# Designing a minibinder against an OmpA-like domain protein

The target is an OmpA-like domain-containing protein from Alphaproteobacteria.

Target sequence: MGLFAGACQSPPPPPPASLQEPFSWVIFFDDGSVAIKDQDRQTLDQAAKWSGTLFGSPAPPVWQLCLVGHSDNTGSEASNLALSRRRGEVVKTYLVERGLPKERLAVFAVGSAKPMVATPPNTHESQNRRVELAFQRRASEEAYKAACDR

Starting binder sequence: SEEEEEAERIYDKQLGKIMQIIRENLTKEQKKKRIKELQEEVKEIEKENPSAKEFAQHLKKLLKLVDEEV

Every structure and outcome here is a computed prediction, and no affinity has been measured.

## Candidate 1

Q: Suppose the starting binder, our first template, gets arginine in place of Glu54 and leucine in place of Phe55. Both residues sit in helix 3 against target Pro58, and Phe55 also touches target Ala59. What would happen to binding?

A: Probably little, so the template stays. Both new side chains keep the old contacts, suggesting that this loop accepts more than one shape. Farther along the helix, Leu62 and Val66 lose touch with target Trp50, and Glu69 loses its salt bridge to target Lys49.

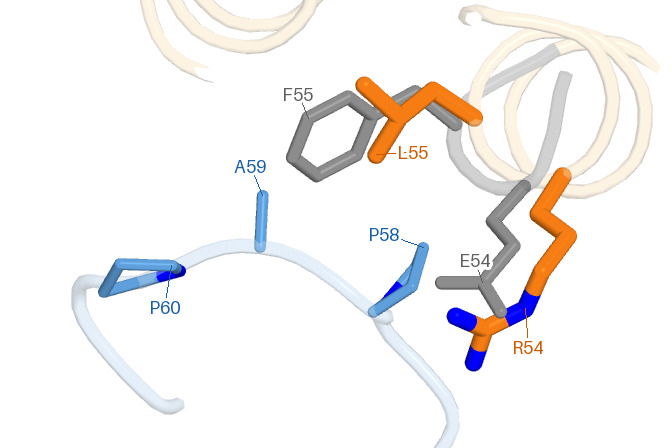
Arginine in place of Glu54 and leucine in place of Phe55 near target Pro58, Ala59 and Pro60, with old side chains gray, new ones orange and target residues blue. Each close-up shows one of several predicted models, with close polar atoms joined by dashes; the discussion ignores those that don't recur across predictions.

## Candidate 2

Q: Leu65, in the binder's helix 3, lies against target Lys49, Trp50 and Thr53. Is a variant with glycine in place of Leu65 a stronger binder?

A: No, it is predicted to be weaker and is set aside. No reliable bound arrangement emerges. Glycine has no side chain to cover this patch of target helix, and its flexibility may also loosen the binder's own helix.

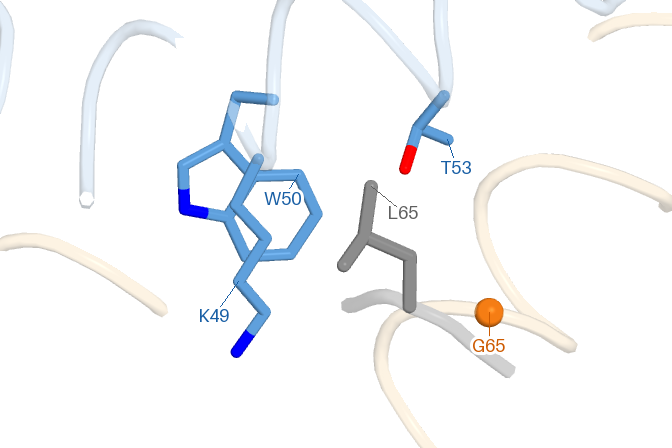
Glycine in place of Leu65, with target Lys49, Trp50 and Thr53.

## Candidate 3

Q: Take asparagine in place of Glu8, phenylalanine in place of Met19 and glutamine in place of Lys33. In helix 1, Glu8 touches target Pro60, and Met19 touches target Pro22 and Phe23; Lys33, in helix 2, has no lasting target contact. Could you say whether the binder attaches better?

A: Yes, it is predicted to attach better, and it becomes the template. Phe19 now rests on target Trp63, Asn8 grazes target Ala59 and Pro60, and Gln33 still has no steady partner. Binder Tyr11 and Leu62 let go of target Pro61 and Trp50, respectively. The new aromatic pairing is a plausible source of the gain, though none of the replacements is tested alone.

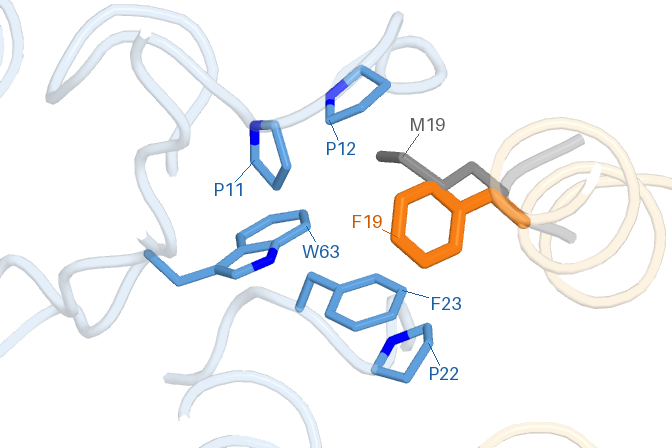
Phenylalanine in place of Met19, with target residues including Pro22, Phe23 and Trp63.

## Candidate 4

Q: Ile22, in the binder's helix 1, meets target Phe23 and Trp50. Will valine in place of Ile22 let the binder engage more strongly?

A: No, about as strongly in the prediction, so Ile22 stays. The shorter valine touches target Pro22 instead, while binder Leu62 regains target Trp50. These changes may roughly cancel.

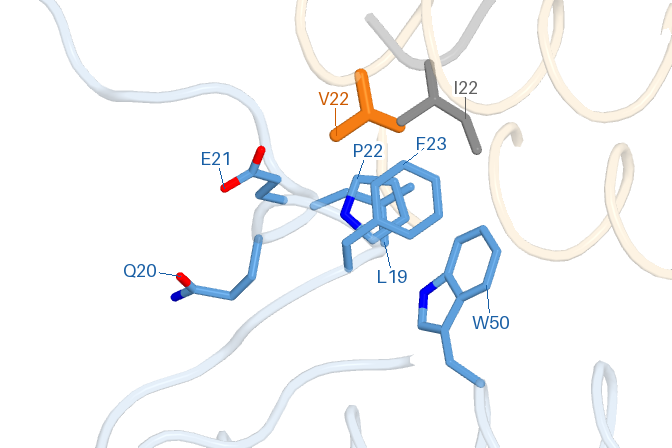
Valine in place of Ile22, with target residues including Pro22, Phe23 and Trp50.

## Candidate 5

Q: Suppose helix 3 receives leucine in place of Glu54, which touches target Pro58, and alanine in place of Val66, which touches target Trp50. What would happen to binding?

A: It would likely improve, and both replacements enter the template. Binder Leu54 only brushes target Pro58. Ala66 still meets target Trp50 and binder Leu62 returns to that ring, although Glu68 loses its salt bridge to target Lys49. The smaller alanine may let the helix settle against the tryptophan, but its effect cannot be separated from the leucine's.

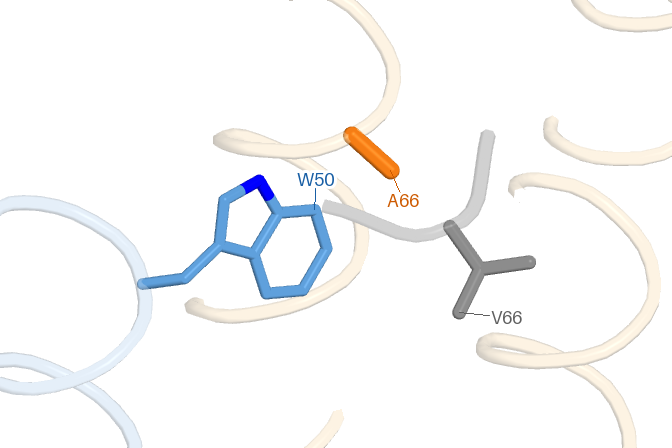
Alanine in place of Val66, beside target Trp50.

## Candidate 6

Q: Binder Leu54 skims target Pro58, while Leu65 covers target Lys49 and Trp50. Is a variant with glutamate in place of Leu54 and tryptophan in place of Leu65 a stronger binder?

A: No, it is predicted to be much weaker and is discarded. The complex has no dependable pose. Earlier templates tolerated Glu54, so suspicion falls mainly on the tryptophan, which may be too bulky to fit between the helices.

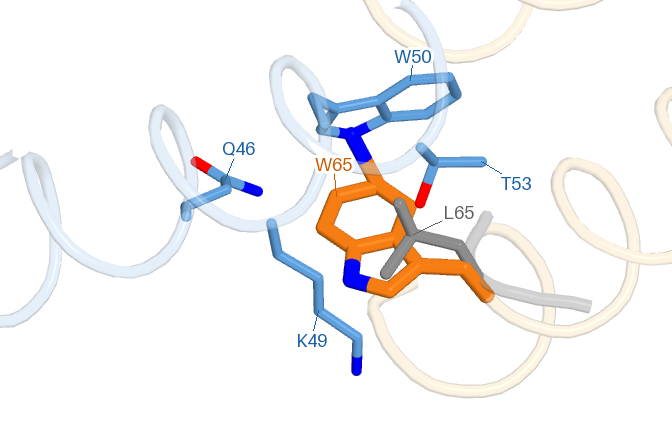
Tryptophan in place of Leu65, with target Gln46, Lys49, Trp50 and Thr53.

## Candidate 7

Q: Could you say whether the binder attaches better with just tyrosine in place of Leu65, its helix 3 contact with target Lys49 and Trp50?

A: No, it is expected to attach far less well, and Leu65 stays. Tyr65 touches target Thr53 but neither of leucine's partners. Since glycine also fares poorly, the site seems to need a nonpolar side chain of moderate size.

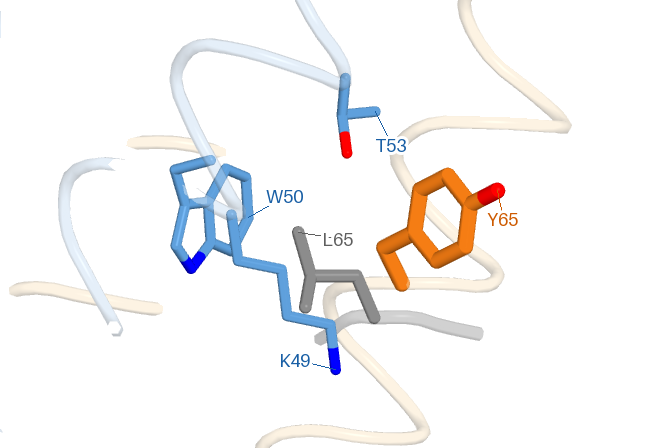
Tyrosine in place of Leu65, with target Lys49, Trp50 and Thr53.

## Candidate 8

Q: Tyr11, in helix 1, hydrogen-bonds to target Ser57. Glu69, at the end of helix 3, hydrogen-bonds to target Gln46 and forms a salt bridge with target Lys49. Will aspartate in place of Tyr11 and alanine in place of Glu69 let the binder engage more strongly?

A: No, far less strongly by prediction, so neither is kept. No trustworthy pose is found. Shortening both side chains could remove support at opposite ends of the interface, but this pair alone cannot show which matters more.

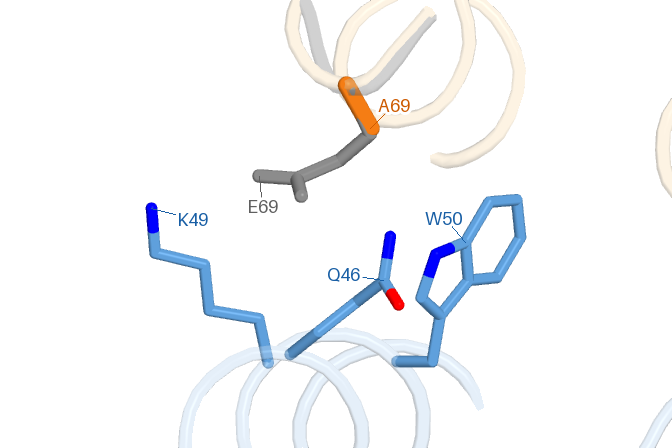
Alanine in place of Glu69, laid onto the earlier design's pose, with target Gln46, Lys49 and Trp50.

## Candidate 9

Q: Suppose the binder gets histidine in place of Phe55, which rests on target Pro58 and Ala59 from helix 3. What would happen to binding?

A: It would likely improve, and this becomes the template. His55 touches only target Pro58. In helix 1, Asn8 now packs against target Ala59 and Tyr11 against target Ser57, while Arg23 leaves target Pro22. The smaller, more polar ring may let helix 1 sit closer to the loop; size is probably not the whole story, as the earlier leucine-containing pair brings no gain.

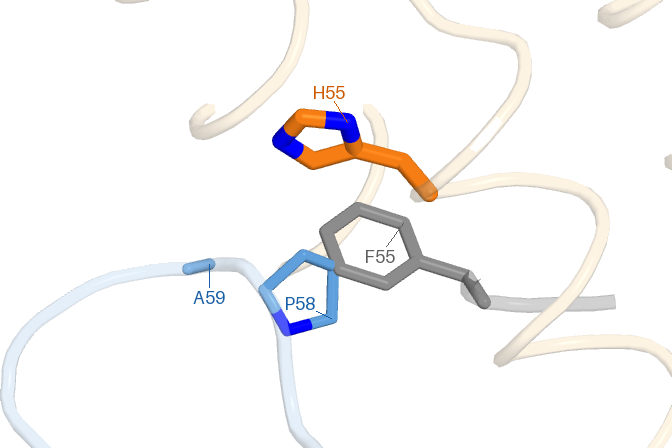
Histidine in place of Phe55, with target Pro58 and Ala59.

## Candidate 10

Q: Binder Leu15 rests on target Trp63, Leu54 grazes target Pro58, and Leu65 covers target Lys49 and Trp50. Is a variant with glutamine in place of Leu15, phenylalanine in place of Leu54 and lysine in place of Leu65 a stronger binder?

A: No, it is predicted to be far weaker and is dropped. Its placement on the target is uncertain. Two tryptophans lose their leucine partners, and the new lysine could repel target Lys49, though the individual costs are unknown.

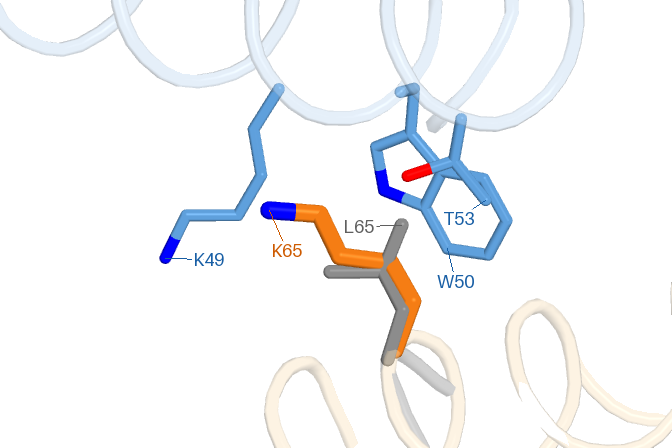
Lysine in place of Leu65, laid onto the earlier design's pose, with target Lys49, Trp50 and Thr53.

## Candidate 11

Q: Consider leucine in place of Tyr11, tryptophan in place of Phe19 and asparagine in place of Lys61. Tyr11 lies along target Ser57, Pro58 and Ala59, hydrogen-bonding to the serine; Phe19 touches target Phe23, Leu54 and Trp63; Lys61 grazes target Thr53. Could you say whether the binder attaches better?

A: No, it is predicted to attach much less well, and the template stands. The binder shifts: Trp19 lies along target Pro22 through Trp25, Leu11 only skims target Pro61 and Trp63, and Asn61 still grazes target Thr53. Binder Asn8, His55 and His58 each lose a contact with the Gly56–Ala59 stretch of the target. New packing on target Phe23 apparently cannot make up for a looser hold there.

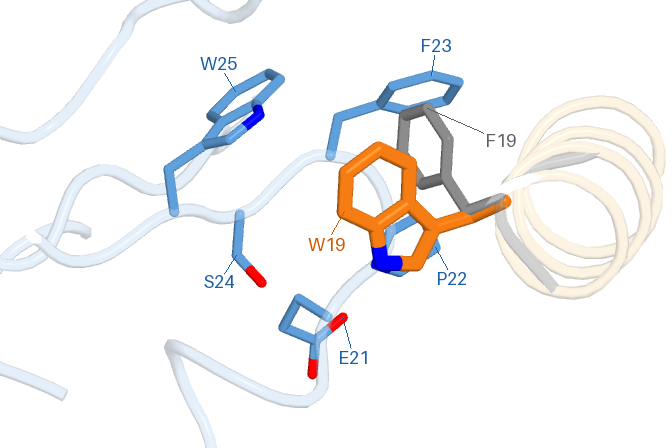
Tryptophan in place of Phe19, with the old binder laid onto the new pose beside target Glu21 through Trp25.

## Candidate 12

Q: Tyr11 packs and hydrogen-bonds along the target's Ser57 loop, while Glu69 meets target Gln46, Lys49 and Trp50. Will glutamate in place of Tyr11 and aspartate in place of Glu69 let the binder engage more strongly?

A: No, less strongly in the model, so the pair is not adopted. Glu11 keeps the hydrogen bond to target Ser57 but none of the ring's packing. Asp69 hydrogen-bonds to target Gln46 and Trp50 without the salt bridge. Either loss could contribute, despite added packing elsewhere on target Leu54 and Pro58.

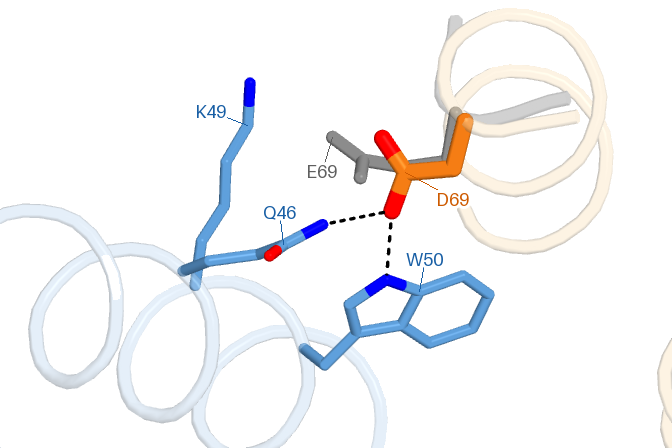
Aspartate in place of Glu69, with target Gln46, Lys49 and Trp50.

## Candidate 13

Q: Suppose helix 1 carries tyrosine in place of Ile22, which now touches only target Trp50. What would happen to binding?

A: Probably little change, and Ile22 remains. Tyr22 reaches both target Phe23 and Trp50, while binder Glu69 trades its salt bridge for a hydrogen bond to that tryptophan and packing on target Gln46. With valine also tolerated, position 22 appears to have room to spare.

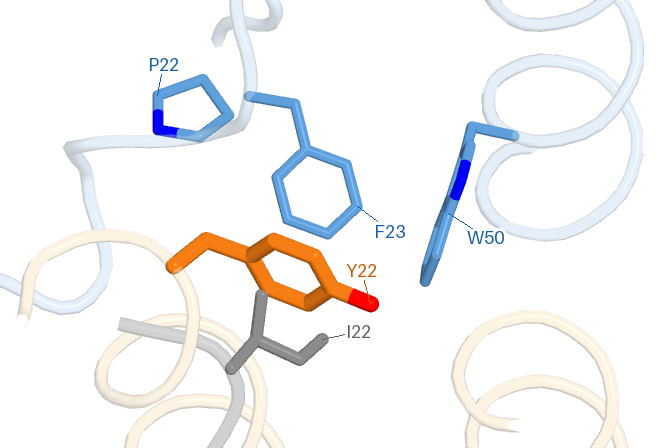
Tyrosine in place of Ile22, with target Pro22, Phe23 and Trp50.

## Candidate 14

Q: Binder Glu69 hydrogen-bonds to target Gln46, pairs with Lys49 and packs against Trp50. Is a variant with only aspartate in place of Glu69 a stronger binder?

A: No, it is predicted to bind about as well, leaving the template unchanged. Asp69 again hydrogen-bonds to target Gln46 and Trp50, and the salt bridge seems dispensable. This points to the replacement of Tyr11 as the likely cost in candidate 12.

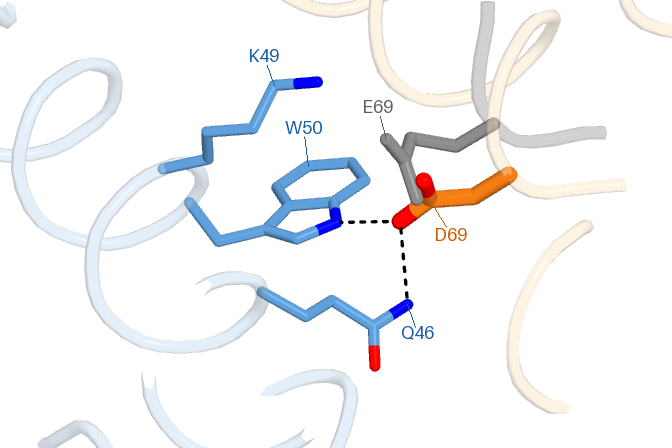
Aspartate in place of Glu69, beside target Gln46, Lys49 and Trp50.

## Candidate 15

Q: In helix 1, Tyr11 lines target Ser57, Pro58 and Ala59, and Ile22 touches target Trp50. Could you say whether the binder attaches better with lysine in place of Tyr11 and leucine in place of Ile22?

A: No, it is expected to attach far less well and is set aside. No convincing pose emerges. Because position 22 accepts both smaller and larger residues, the lysine is the likelier cause: it lacks tyrosine's flat ring and may bring positive charge near target Arg137.

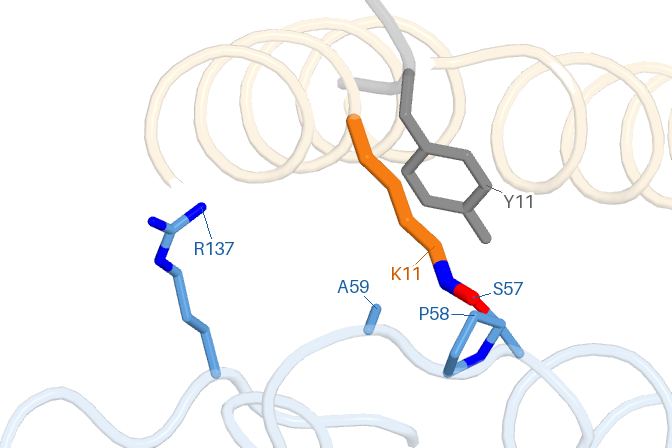
Lysine in place of Tyr11, with target Ser57, Pro58, Ala59 and Arg137.

## Candidate 16

Q: Will valine in place of Glu69, the binder's partner for target Gln46, Lys49 and Trp50, let it engage more strongly?

A: No, about as strongly by prediction, so Glu69 stays. Val69 keeps only the packing on target Trp50, and binder His58 adds packing on target Thr53. The polar bonds at position 69 may be worth little because water competes for them, which also makes the loss of Tyr11 the likelier problem in candidate 8.

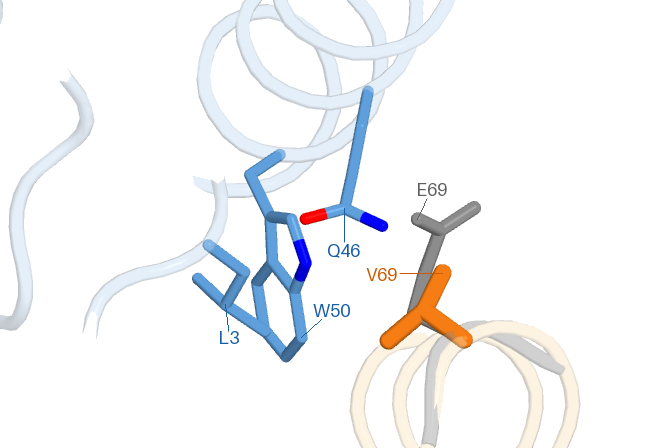
Valine in place of Glu69, with the old binder laid onto the new pose near target Leu3, Gln46 and Trp50.

## Candidate 17

Q: Suppose the binder takes arginine in place of Asn8, histidine in place of Arg23 and proline in place of Lys61. The old residues touch target Ala59, Phe23 and, lightly, Thr53, respectively. What would happen to binding?

A: It would probably weaken sharply, and none is carried forward. The pose moves, with Arg8 on target Pro60, His23 skimming target Glu21 to Phe23, and Pro61 on target Thr53. Binder Tyr11 loses target Pro58 and Ala59, and Phe19 loses target Trp63. Proline may distort helix 3, although the other replacements could share the blame.

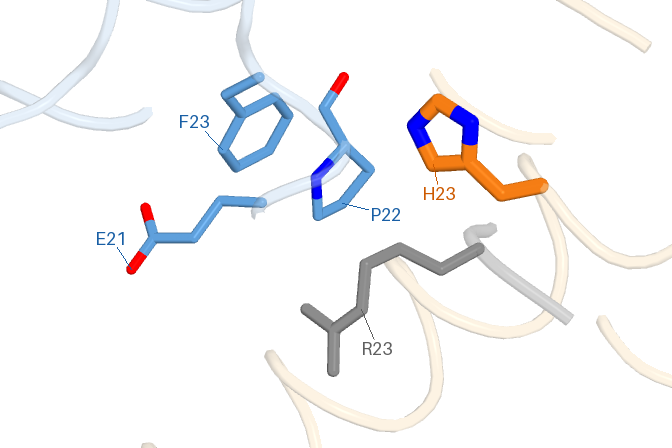
Histidine in place of Arg23, with target Glu21, Pro22 and Phe23.

## Candidate 18

Q: Binder Asp12 forms a salt bridge with target Arg137, Leu15 touches target Trp63, and Leu65 covers target Lys49 and Trp50. Is a variant with proline in place of Asp12, valine in place of Leu15 and asparagine in place of Leu65 a stronger binder?

A: No, it is predicted to be much weaker, so the template holds. Pro12 touches target Pro61 with no salt bridge, Val15 hardly reaches target Leu54 and Trp63, and Phe19 leaves that tryptophan. Asn65 keeps leucine's partners and adds a hydrogen bond to target Thr53. That bond probably cannot offset poorer nonpolar packing and a proline within helix 1.

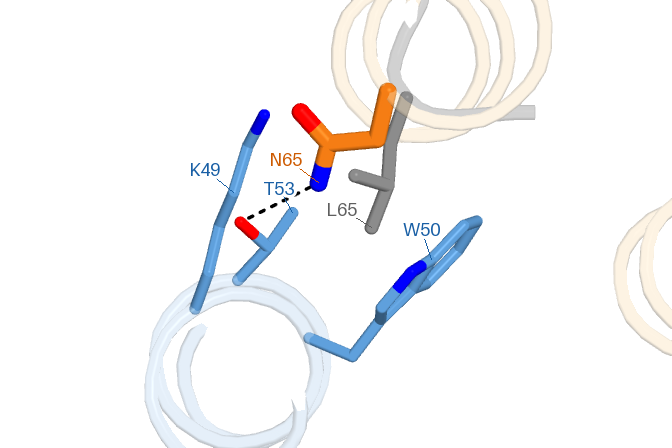
Asparagine in place of Leu65, with target Lys49, Trp50 and Thr53.

## Candidate 19

Q: Take histidine in place of Asp12, phenylalanine in place of Arg23 and tyrosine in place of Leu65. Asp12 pairs with target Arg137, Arg23 rests on target Phe23, and Leu65 on target Lys49 and Trp50. Could you say whether the binder attaches better?

A: No, it is predicted to attach far less well and is not kept. His12 hydrogen-bonds to the backbone of target Pro60, the binder's new Phe23 meets target Pro22 and Phe23, and Tyr65 retains leucine's partners. The salt bridges to target Arg137 and Lys49 disappear, as does binder Leu15's contact with target Trp63. Tyr65 is already costly alone, so the other two replacements are hard to judge.

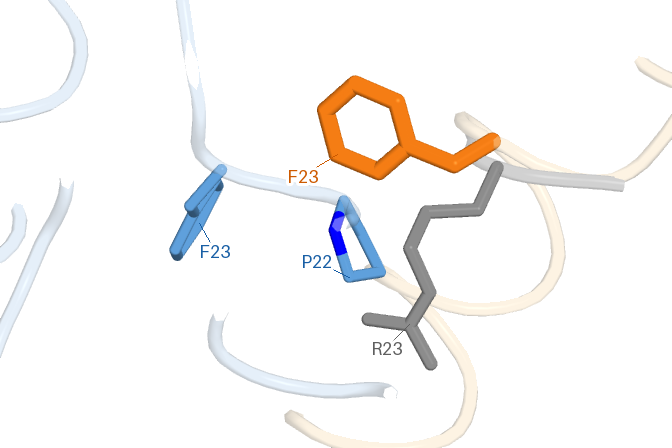
Phenylalanine in place of Arg23, with the old binder laid onto the new pose beside target Pro22 and Phe23.

## What this target wants from a binder

The best design is candidate 9, which differs from the start by Asn8, Phe19, Gln33, Leu54, His55 and Ala66. Its modelled interface is confident, and it is predicted to bind far better than the starting binder.

Final binder sequence: SEEEEEANRIYDKQLGKIFQIIRENLTKEQKKQRIKELQEEVKEIEKENPSAKLHAQHLKKLLKLADEEV

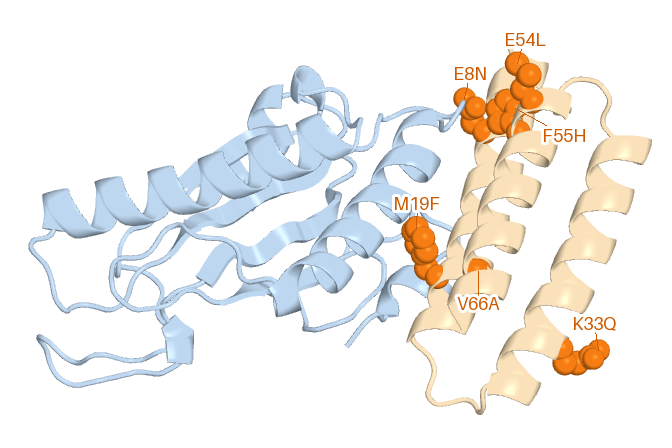
The final complex, with the target pale blue, the binder pale orange and side chains that differ from the start as orange spheres.

The predictions favor close-fitting nonpolar side chains on the target's two tryptophans. Binder Leu62, Leu65 and Ala66 gather around target Trp50, while Leu15 and Phe19 meet target Trp63. Leucine at 65 has the clearest support, as every variant without it fares worse. Phe19 and Ala66 each arrive with other replacements, so their own contributions are less certain.

Along the target's Ser57–Ala59 loop, the predictions favor rings that also carry polar groups: tyrosine at 11, apparently for its packing as well as its hydrogen bond, and histidine over phenylalanine at 55. Binder His58 hydrogen-bonds to the target backbone and Asp12 pairs with target Arg137, but His58, like Leu62, is never varied, and Asp12 never alone.

Binder positions 22 and 69 tolerate quite different side chains with no predicted gain. The predictions weigh against glycine, bulky rings or polar residues at 65, against giving up Tyr11 and, more tentatively, against proline within either contacting helix.